Q: The target is small ribosomal subunit protein uS11 from Liberibacter: MPKVEPVRIRNRERKNITSGIAYIESTFNNTRITITDVHGNTIAWSSPKVVGFSGSRKNSPFAAQVATEDCSKKAQAHGMSLLEVKVTGLGAGRDSAMRALRAIGFVIVSIRDITMIAHNGCRPRKRRRI
The binder is a nanobody, numbered sequentially along its chain: QVQLQESGGGLVQAGGSLRLSCAASGGISSFSAMAWFRQAPGKAREFAAGIVPDMDYTDYEDSVKGRFTISRDNAKNTMYLQMNSLKPEDTAVYYCAAIPKSSRFYSRLPEDYDYWGKGTQVTVSS

Predicted starting complex, target first:
Amino acid sequence: MPKVEPVRIRNRERKNITSGIAYIESTFNNTRITITDVHGNTIAWSSPKVVGFSGSRKNSPFAAQVATEDCSKKAQAHGMSLLEVKVTGLGAGRDSAMRALRAIGFVIVSIRDITMIAHNGCRPRKRRRI
Amino acid sequence: QVQLQESGGGLVQAGGSLRLSCAASGGISSFSAMAWFRQAPGKAREFAAGIVPDMDYTDYEDSVKGRFTISRDNAKNTMYLQMNSLKPEDTAVYYCAAIPKSSRFYSRLPEDYDYWGKGTQVTVSS
Repeated sequence: MPKVEPVRIRNRERKNITSGIAYIESTFNNTRITITDVHGNTIAWSSPKVVGFSGSRKNSPFAAQVATEDCSKKAQAHGMSLLEVKVTGLGAGRDSAMRALRAIGFVIVSIRDITMIAHNGCRPRKRRRI
Repeated sequence: QVQLQESGGGLVQAGGSLRLSCAASGGISSFSAMAWFRQAPGKAREFAAGIVPDMDYTDYEDSVKGRFTISRDNAKNTMYLQMNSLKPEDTAVYYCAAIPKSSRFYSRLPEDYDYWGKGTQVTVSS
């Protein structure tokens, strides 16, 4: 029988990856979801475009929810159940993505906001490469 | 100085309700995370419920989900734990804990929490 989807293929060695890291990048234009193992190897990713949203609908909380559900199901097929979550950005989809991760059944062990924020009204300049 | 003070513990019959309060001296908006942990006699301190004040996010340990509700009142600088349908296995010292806002971090793990209250005893009799 042909293999249809990775989630159906037991003998592909699902890796038995129980813990991972979810990255939620939410801008005012889009929300992108990436789930990695603890070593940073990408296990699954999704976005509103991947799940069929286009134009301004990519900005919606609902688009972020659907993209997160898509990514989460792919990660769960590898046996993943525990997540650390890293969020960046202030877009409308951030909270919806977080709720979707929780609702689909992951245990979220931690959440870290890695959004760049100016300190004391100033940002440090990046050092230039030679 | 950040201080957390729990109140509202006590003795209650199985099936009863209690509401715990945690007053935060710097205001609850000073934290990126707040949580309730509980410690039964002879056991490790365990996560019960958590909240991220700047997000619409609450979290519950499976054994309390549906019975406990974490909430906040920013005007009173207080976090609450409403505990309904209490069982004898809910008997523990309940601790309020917090992570500073500068960390921009939430965790279920007690070792990640910087500030702790002194605890309030909850005893559920059968």
Where do they meet?

A: Binder CDR2 lies against a target helix bearing Arg94, Met98, Arg99 and Arg102. CDR3 pairs backbone to backbone with target Val109, Ile111 and Asp113, in and beside a strand. All structures and binding outcomes here come from computation, not measurement.

Q: What does Val52Leu do? This CDR2 valine only grazes target Ile111.

A: Predicted affinity rises. Leucine packs against Ile111, probably thanks to its longer reach, and binder Met55 gains contact with target Val87. This mutant becomes the parent.

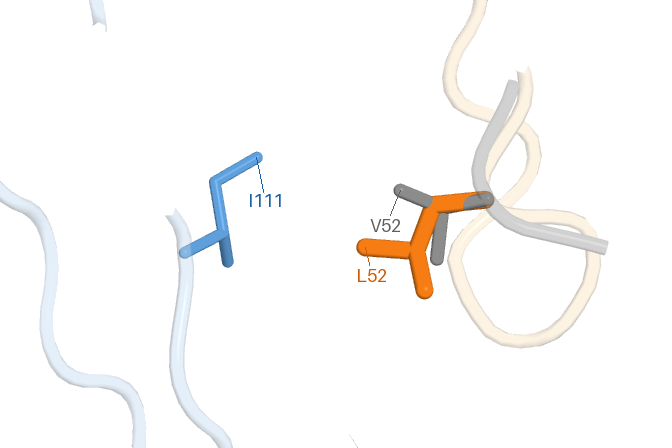
Val52Leu beside target Ile111, with old side chains gray, new ones orange and target residues blue. Dashes in these pictures mark polar contacts in a single prediction; only those that persist from model to model count as bonds in the text.

Q: And Tyr106Arg in CDR3? Tyrosine packs on target Ile111 and hydrogen-bonds to it through the backbone.

A: The predicted loss is large. No reliable pose emerges, perhaps because a charge suits this hydrophobic spot poorly.

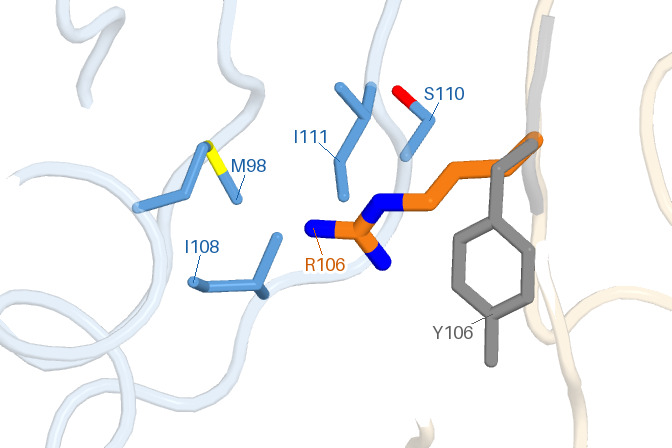
Tyr106Arg, overlaid on the parent's pose, near target Met98 and Ile111.

Q: What about Asp54Asn in CDR2, where a backbone hydrogen bond reaches target Arg94?

A: The modelled interaction gets much weaker. Asparagine keeps no steady contact, and binder Leu52 and Met55 lose target Ile111 and Val87, respectively. Aspartate's charge may help position the loop beside the basic helix.

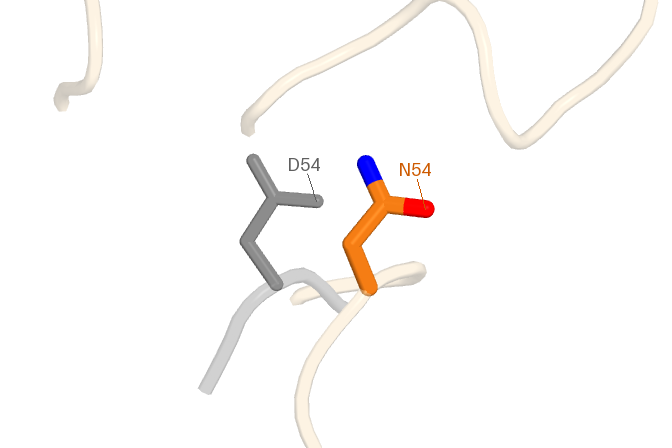
Asp54Asn, with no target residue close enough to draw.

Q: Phe105 in CDR3 rests on target Ser110, Ile111 and Arg112. How does Phe105Asp fare?

A: Predicted affinity falls sharply. The pose shifts, and both Asp105 and binder Asp112 form salt bridges with target Arg112, while CDR2 loses contacts. The ion pairs apparently cannot replace hydrophobic packing.

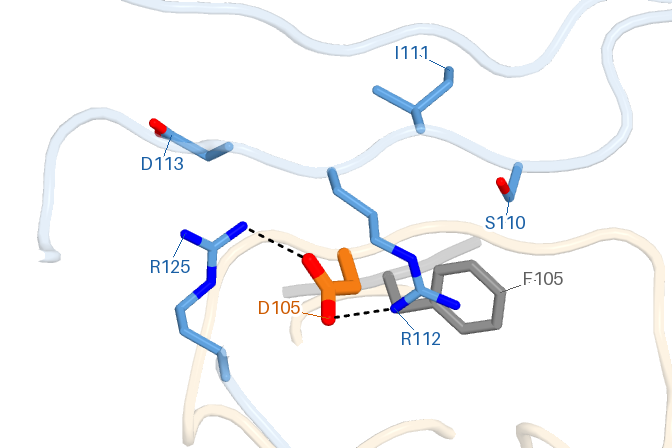
Phe105Asp beside target Ser110, Ile111 and Arg112.

Q: What about Tyr106Met/Ser107Ala/Leu109Ile in CDR3? Tyr106 holds target Ile111, Ser107 brushes target Val109 and Ser110, and Leu109 packs on Val109.

A: Predicted affinity is far lower. The binder finds no dependable placement, and no single replacement can be blamed.

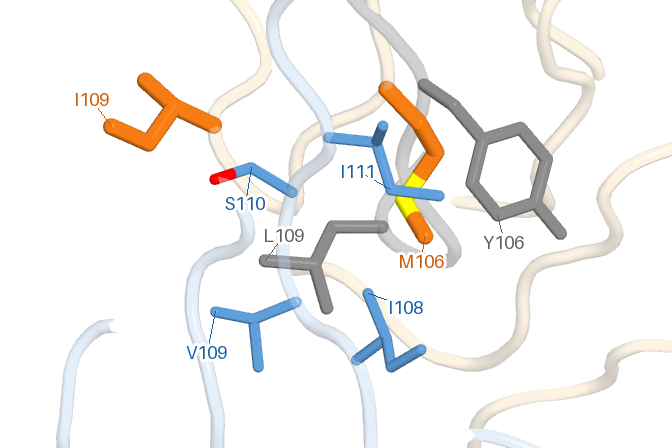
Tyr106Met and Leu109Ile near target Val109 and Ile111.

Q: And Arg104Thr/Phe105Met/Tyr106Leu? Arg104 makes a salt bridge and backbone pairing with target Asp113, hydrogen-bonds to target Thr115's backbone and touches target Ile117. The two rings cover target Ser110 to Arg112.

A: The modelled interaction gets far weaker. The pose is uncertain, plausibly because the charge and both rings go at once.

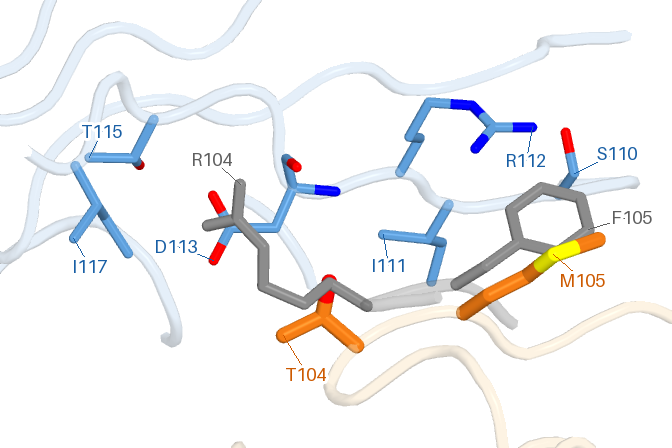
Arg104Thr and Phe105Met, overlaid on the parent's pose, near target Ile111 and Asp113.

Q: What of Ser107Gly/Arg108Lys/Leu109Ile? All three old residues meet target Val109, Arg108 through backbone pairing. Arg108 also touches target Val107 and sits near the like charge of target Arg102.

A: This brings a large predicted loss. No trustworthy pose remains to explain it, though glycine could loosen the loop.

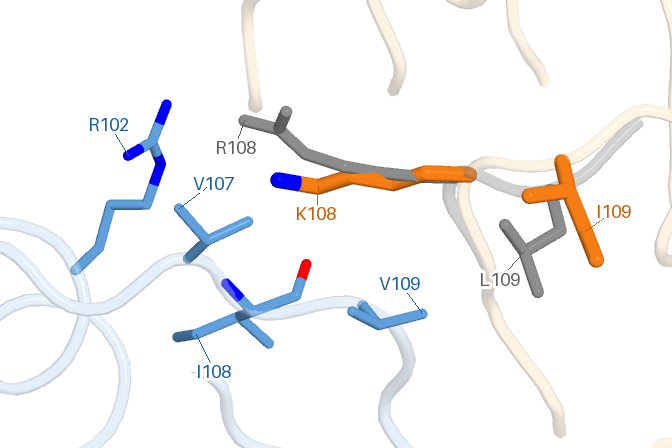
Arg108Lys and Leu109Ile, overlaid on the parent's pose, near target Arg102 and Val109.

Q: Asp59 in CDR2 forms a salt bridge with target Arg102. What does Asp59Glu do?

A: Predicted affinity is lower. The pose shifts, and glutamate only skims target Arg102, Phe106, Val107 and Ile108. Binder Thr58 gains hydrogen bonds to Arg102, but other CDR2 contacts go. The longer side chain seems to misplace the charge.

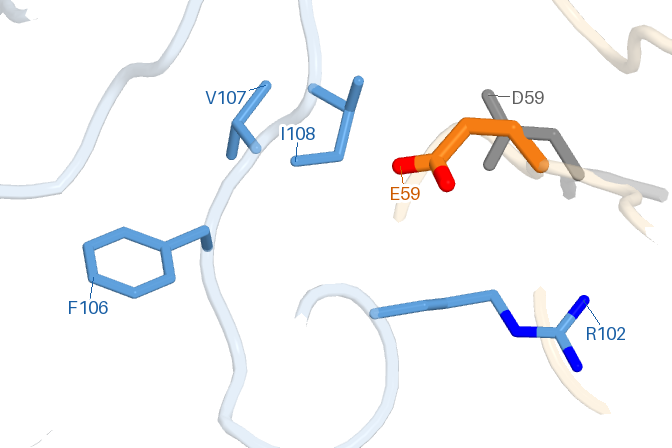
Asp59Glu near target Arg102, Phe106, Val107 and Ile108.

Q: How about Arg104Trp, replacing the partner of target Asp113 and Thr115?

A: Predicted affinity drops steeply. No convincing pose appears. Tryptophan cannot form the salt bridge, which is a likely cause.

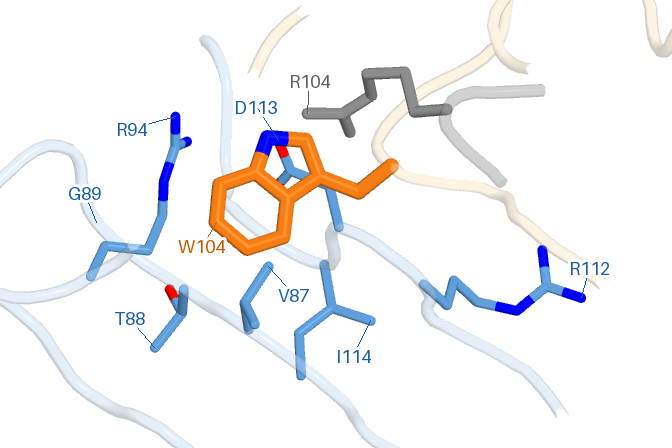
Arg104Trp, overlaid on the parent's pose, near target Arg112 and Asp113.

Q: And Met55Lys/Phe105Ile/Arg108Met? Met55 packs on target Val87, Arg94 and Met98, while Phe105 and Arg108 line the strand.

A: The modelled interaction gets much weaker. Placement is unreliable. Lysine near target Arg94 could be repelled, but the replacements cannot be separated.

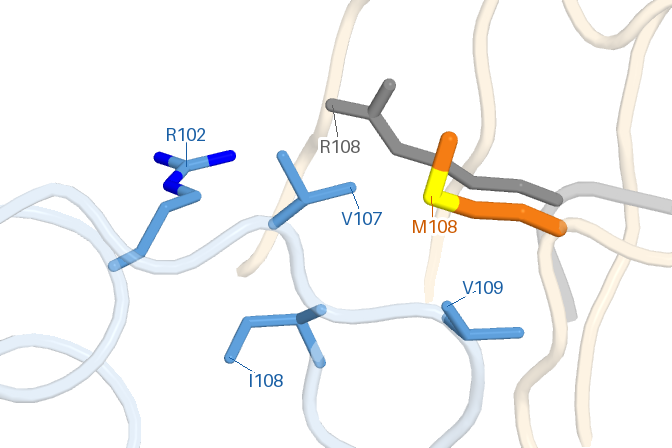
Arg108Met near target Arg102, Val107 and Val109.

Q: Asp56 in CDR2 has a salt bridge to target Arg99. What follows from Asp56Thr?

A: Predicted affinity falls. Threonine keeps a hydrogen bond to Arg99, and binder Thr58 gains one to target Arg102, but binder Leu52, Asp54 and Met55 each lose a contact. Lost charge or added branching may contribute.

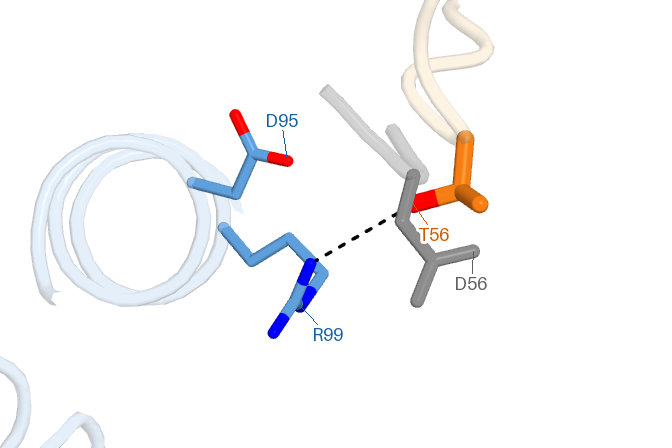
Asp56Thr beside target Asp95 and Arg99.

Q: What about Asp54Phe/Tyr57Ser/Arg104His? Asp54 bonds to target Arg94, Tyr57 packs on target Met98, Arg102 and Ile111, and Arg104 pairs with target Asp113.

A: Predicted affinity is much lower. The pose is unresolved, possibly because both loops lose footholds.

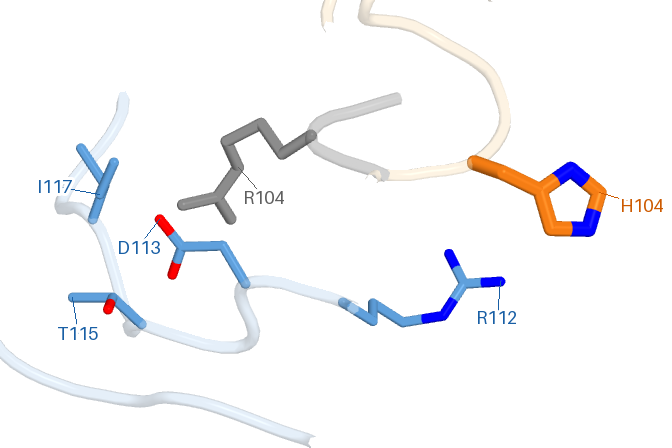
Arg104His, overlaid on the parent's pose, near target Asp113 and Thr115.

Q: And Tyr57Phe/Lys101Pro/Tyr106Thr? Both tyrosines touch target Ile111, while Lys101 in CDR3 has no steady contact.

A: There is a large predicted loss. No firm pose results. Proline might distort CDR3, or threonine might cover too little of Ile111.

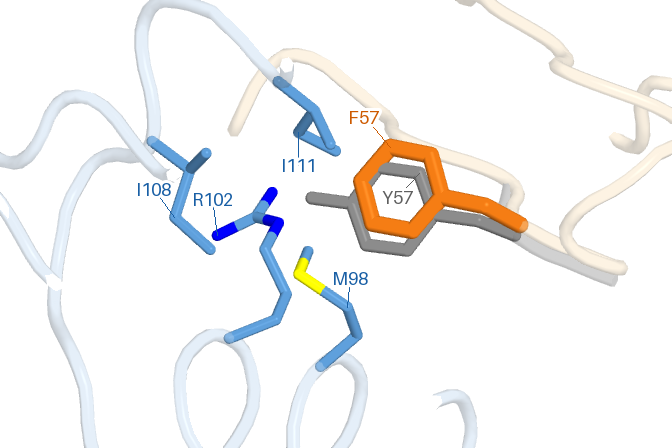
Tyr57Phe, overlaid on the parent's pose, near target Met98, Arg102 and Ile111.

Q: What does Leu52Pro/Tyr57Leu/Tyr106Leu do? All three old residues pack on target Ile111.

A: The modelled interaction weakens greatly. No credible pose is found, perhaps because smaller side chains leave Ile111 poorly enclosed.

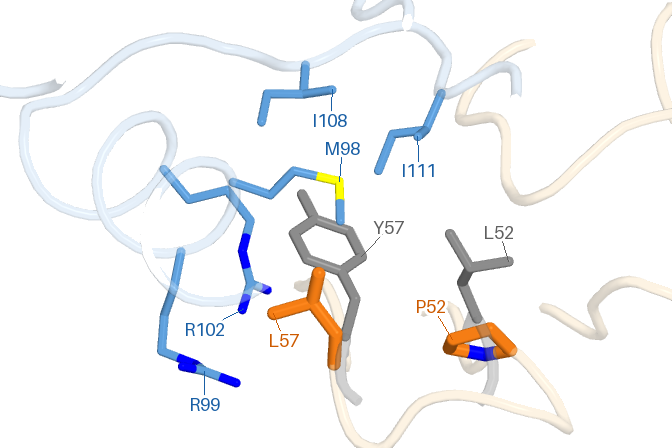
Tyr57Leu and Leu52Pro near target Met98 and Ile111.

Q: How about Asp56Ser/Phe105Leu/Tyr106Phe, changing the partner of target Arg99 and both rings over target Ile111?

A: Predicted affinity is about the same, so the parent stays. Serine barely reaches target Asp95 and Arg99, and CDR2 loses contacts. However, Leu105 and Phe106 both pack on and backbone-bond to Ile111, and binder Ser103 pairs with target Asp113. Gains along the strand may offset the losses.

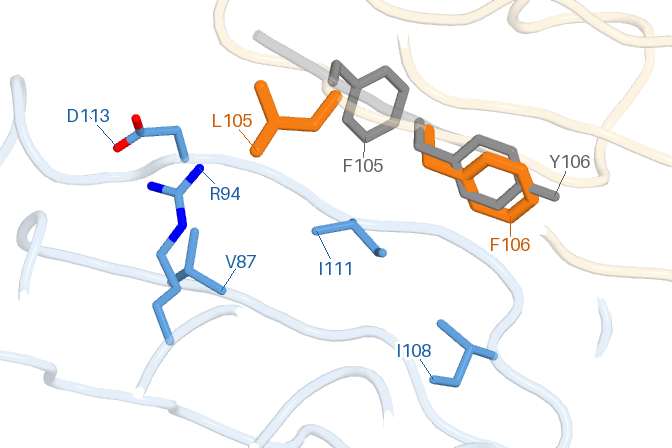
Phe105Leu and Tyr106Phe near target Ile111 and Asp113, with the parent overlaid on the new pose.

Q: And Tyr57Phe/Thr58Ile/Glu111Ser? Tyr57 lies on target Met98, Arg102 and Ile111. Binder Thr58 in CDR2 and Glu111 in CDR3 have no steady contacts.

A: The modelled interaction gets stronger, making this the new parent. Phe57 keeps that packing and adds target Ile108, while Ser111 makes no steady contact. Ile58 takes over from binder Tyr60 in backbone bonding to target Arg102, and binder Lys65 and Arg108 no longer crowd that arginine. Better packing and less repulsion may both help, but no replacement can take sole credit.

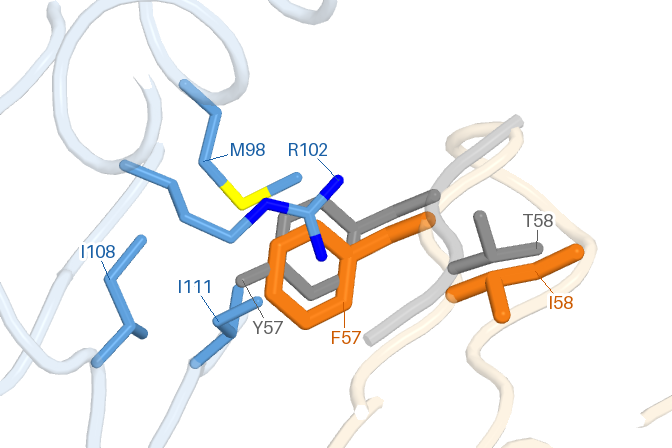
Tyr57Phe and Thr58Ile beside target Met98, Arg102, Ile108 and Ile111.

Q: Which design is best overall?

A: Val52Leu/Tyr57Phe/Thr58Ile/Glu111Ser has a confidently modelled interface and far higher predicted affinity than the start: QVQLQESGGGLVQAGGSLRLSCAASGGISSFSAMAWFRQAPGKAREFAAGILPDMDFIDYEDSVKGRFTISRDNAKNTMYLQMNSLKPEDTAVYYCAAIPKSSRFYSRLPSDYDYWGKGTQVTVSS

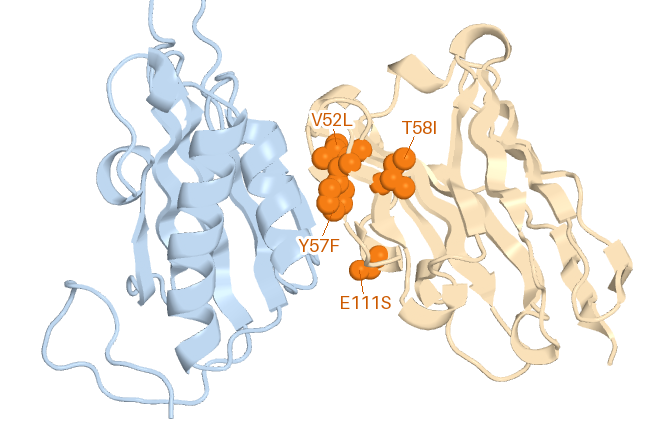
The final complex, target pale blue and binder pale orange, with side chains that differ from the start as orange spheres.

Q: What does this target want from a binder?

A: The predictions favor hydrophobic cover over target Met98 and Ile111, from binder Leu52, Met55 and aromatic rings at 57 and 106. Binder position 105 suits phenylalanine, though leucine is tolerated in one combination. They also favor CDR3 backbone pairing along the strand, with Arg104 meeting target Asp113.

Near the basic helix, aspartate beats the single replacements tried at binder positions 54, 56 and 59, although the best design shows no salt bridge from 56 or 59. The predictions argue against charges at binder positions 105 and 106, and against giving up Arg104.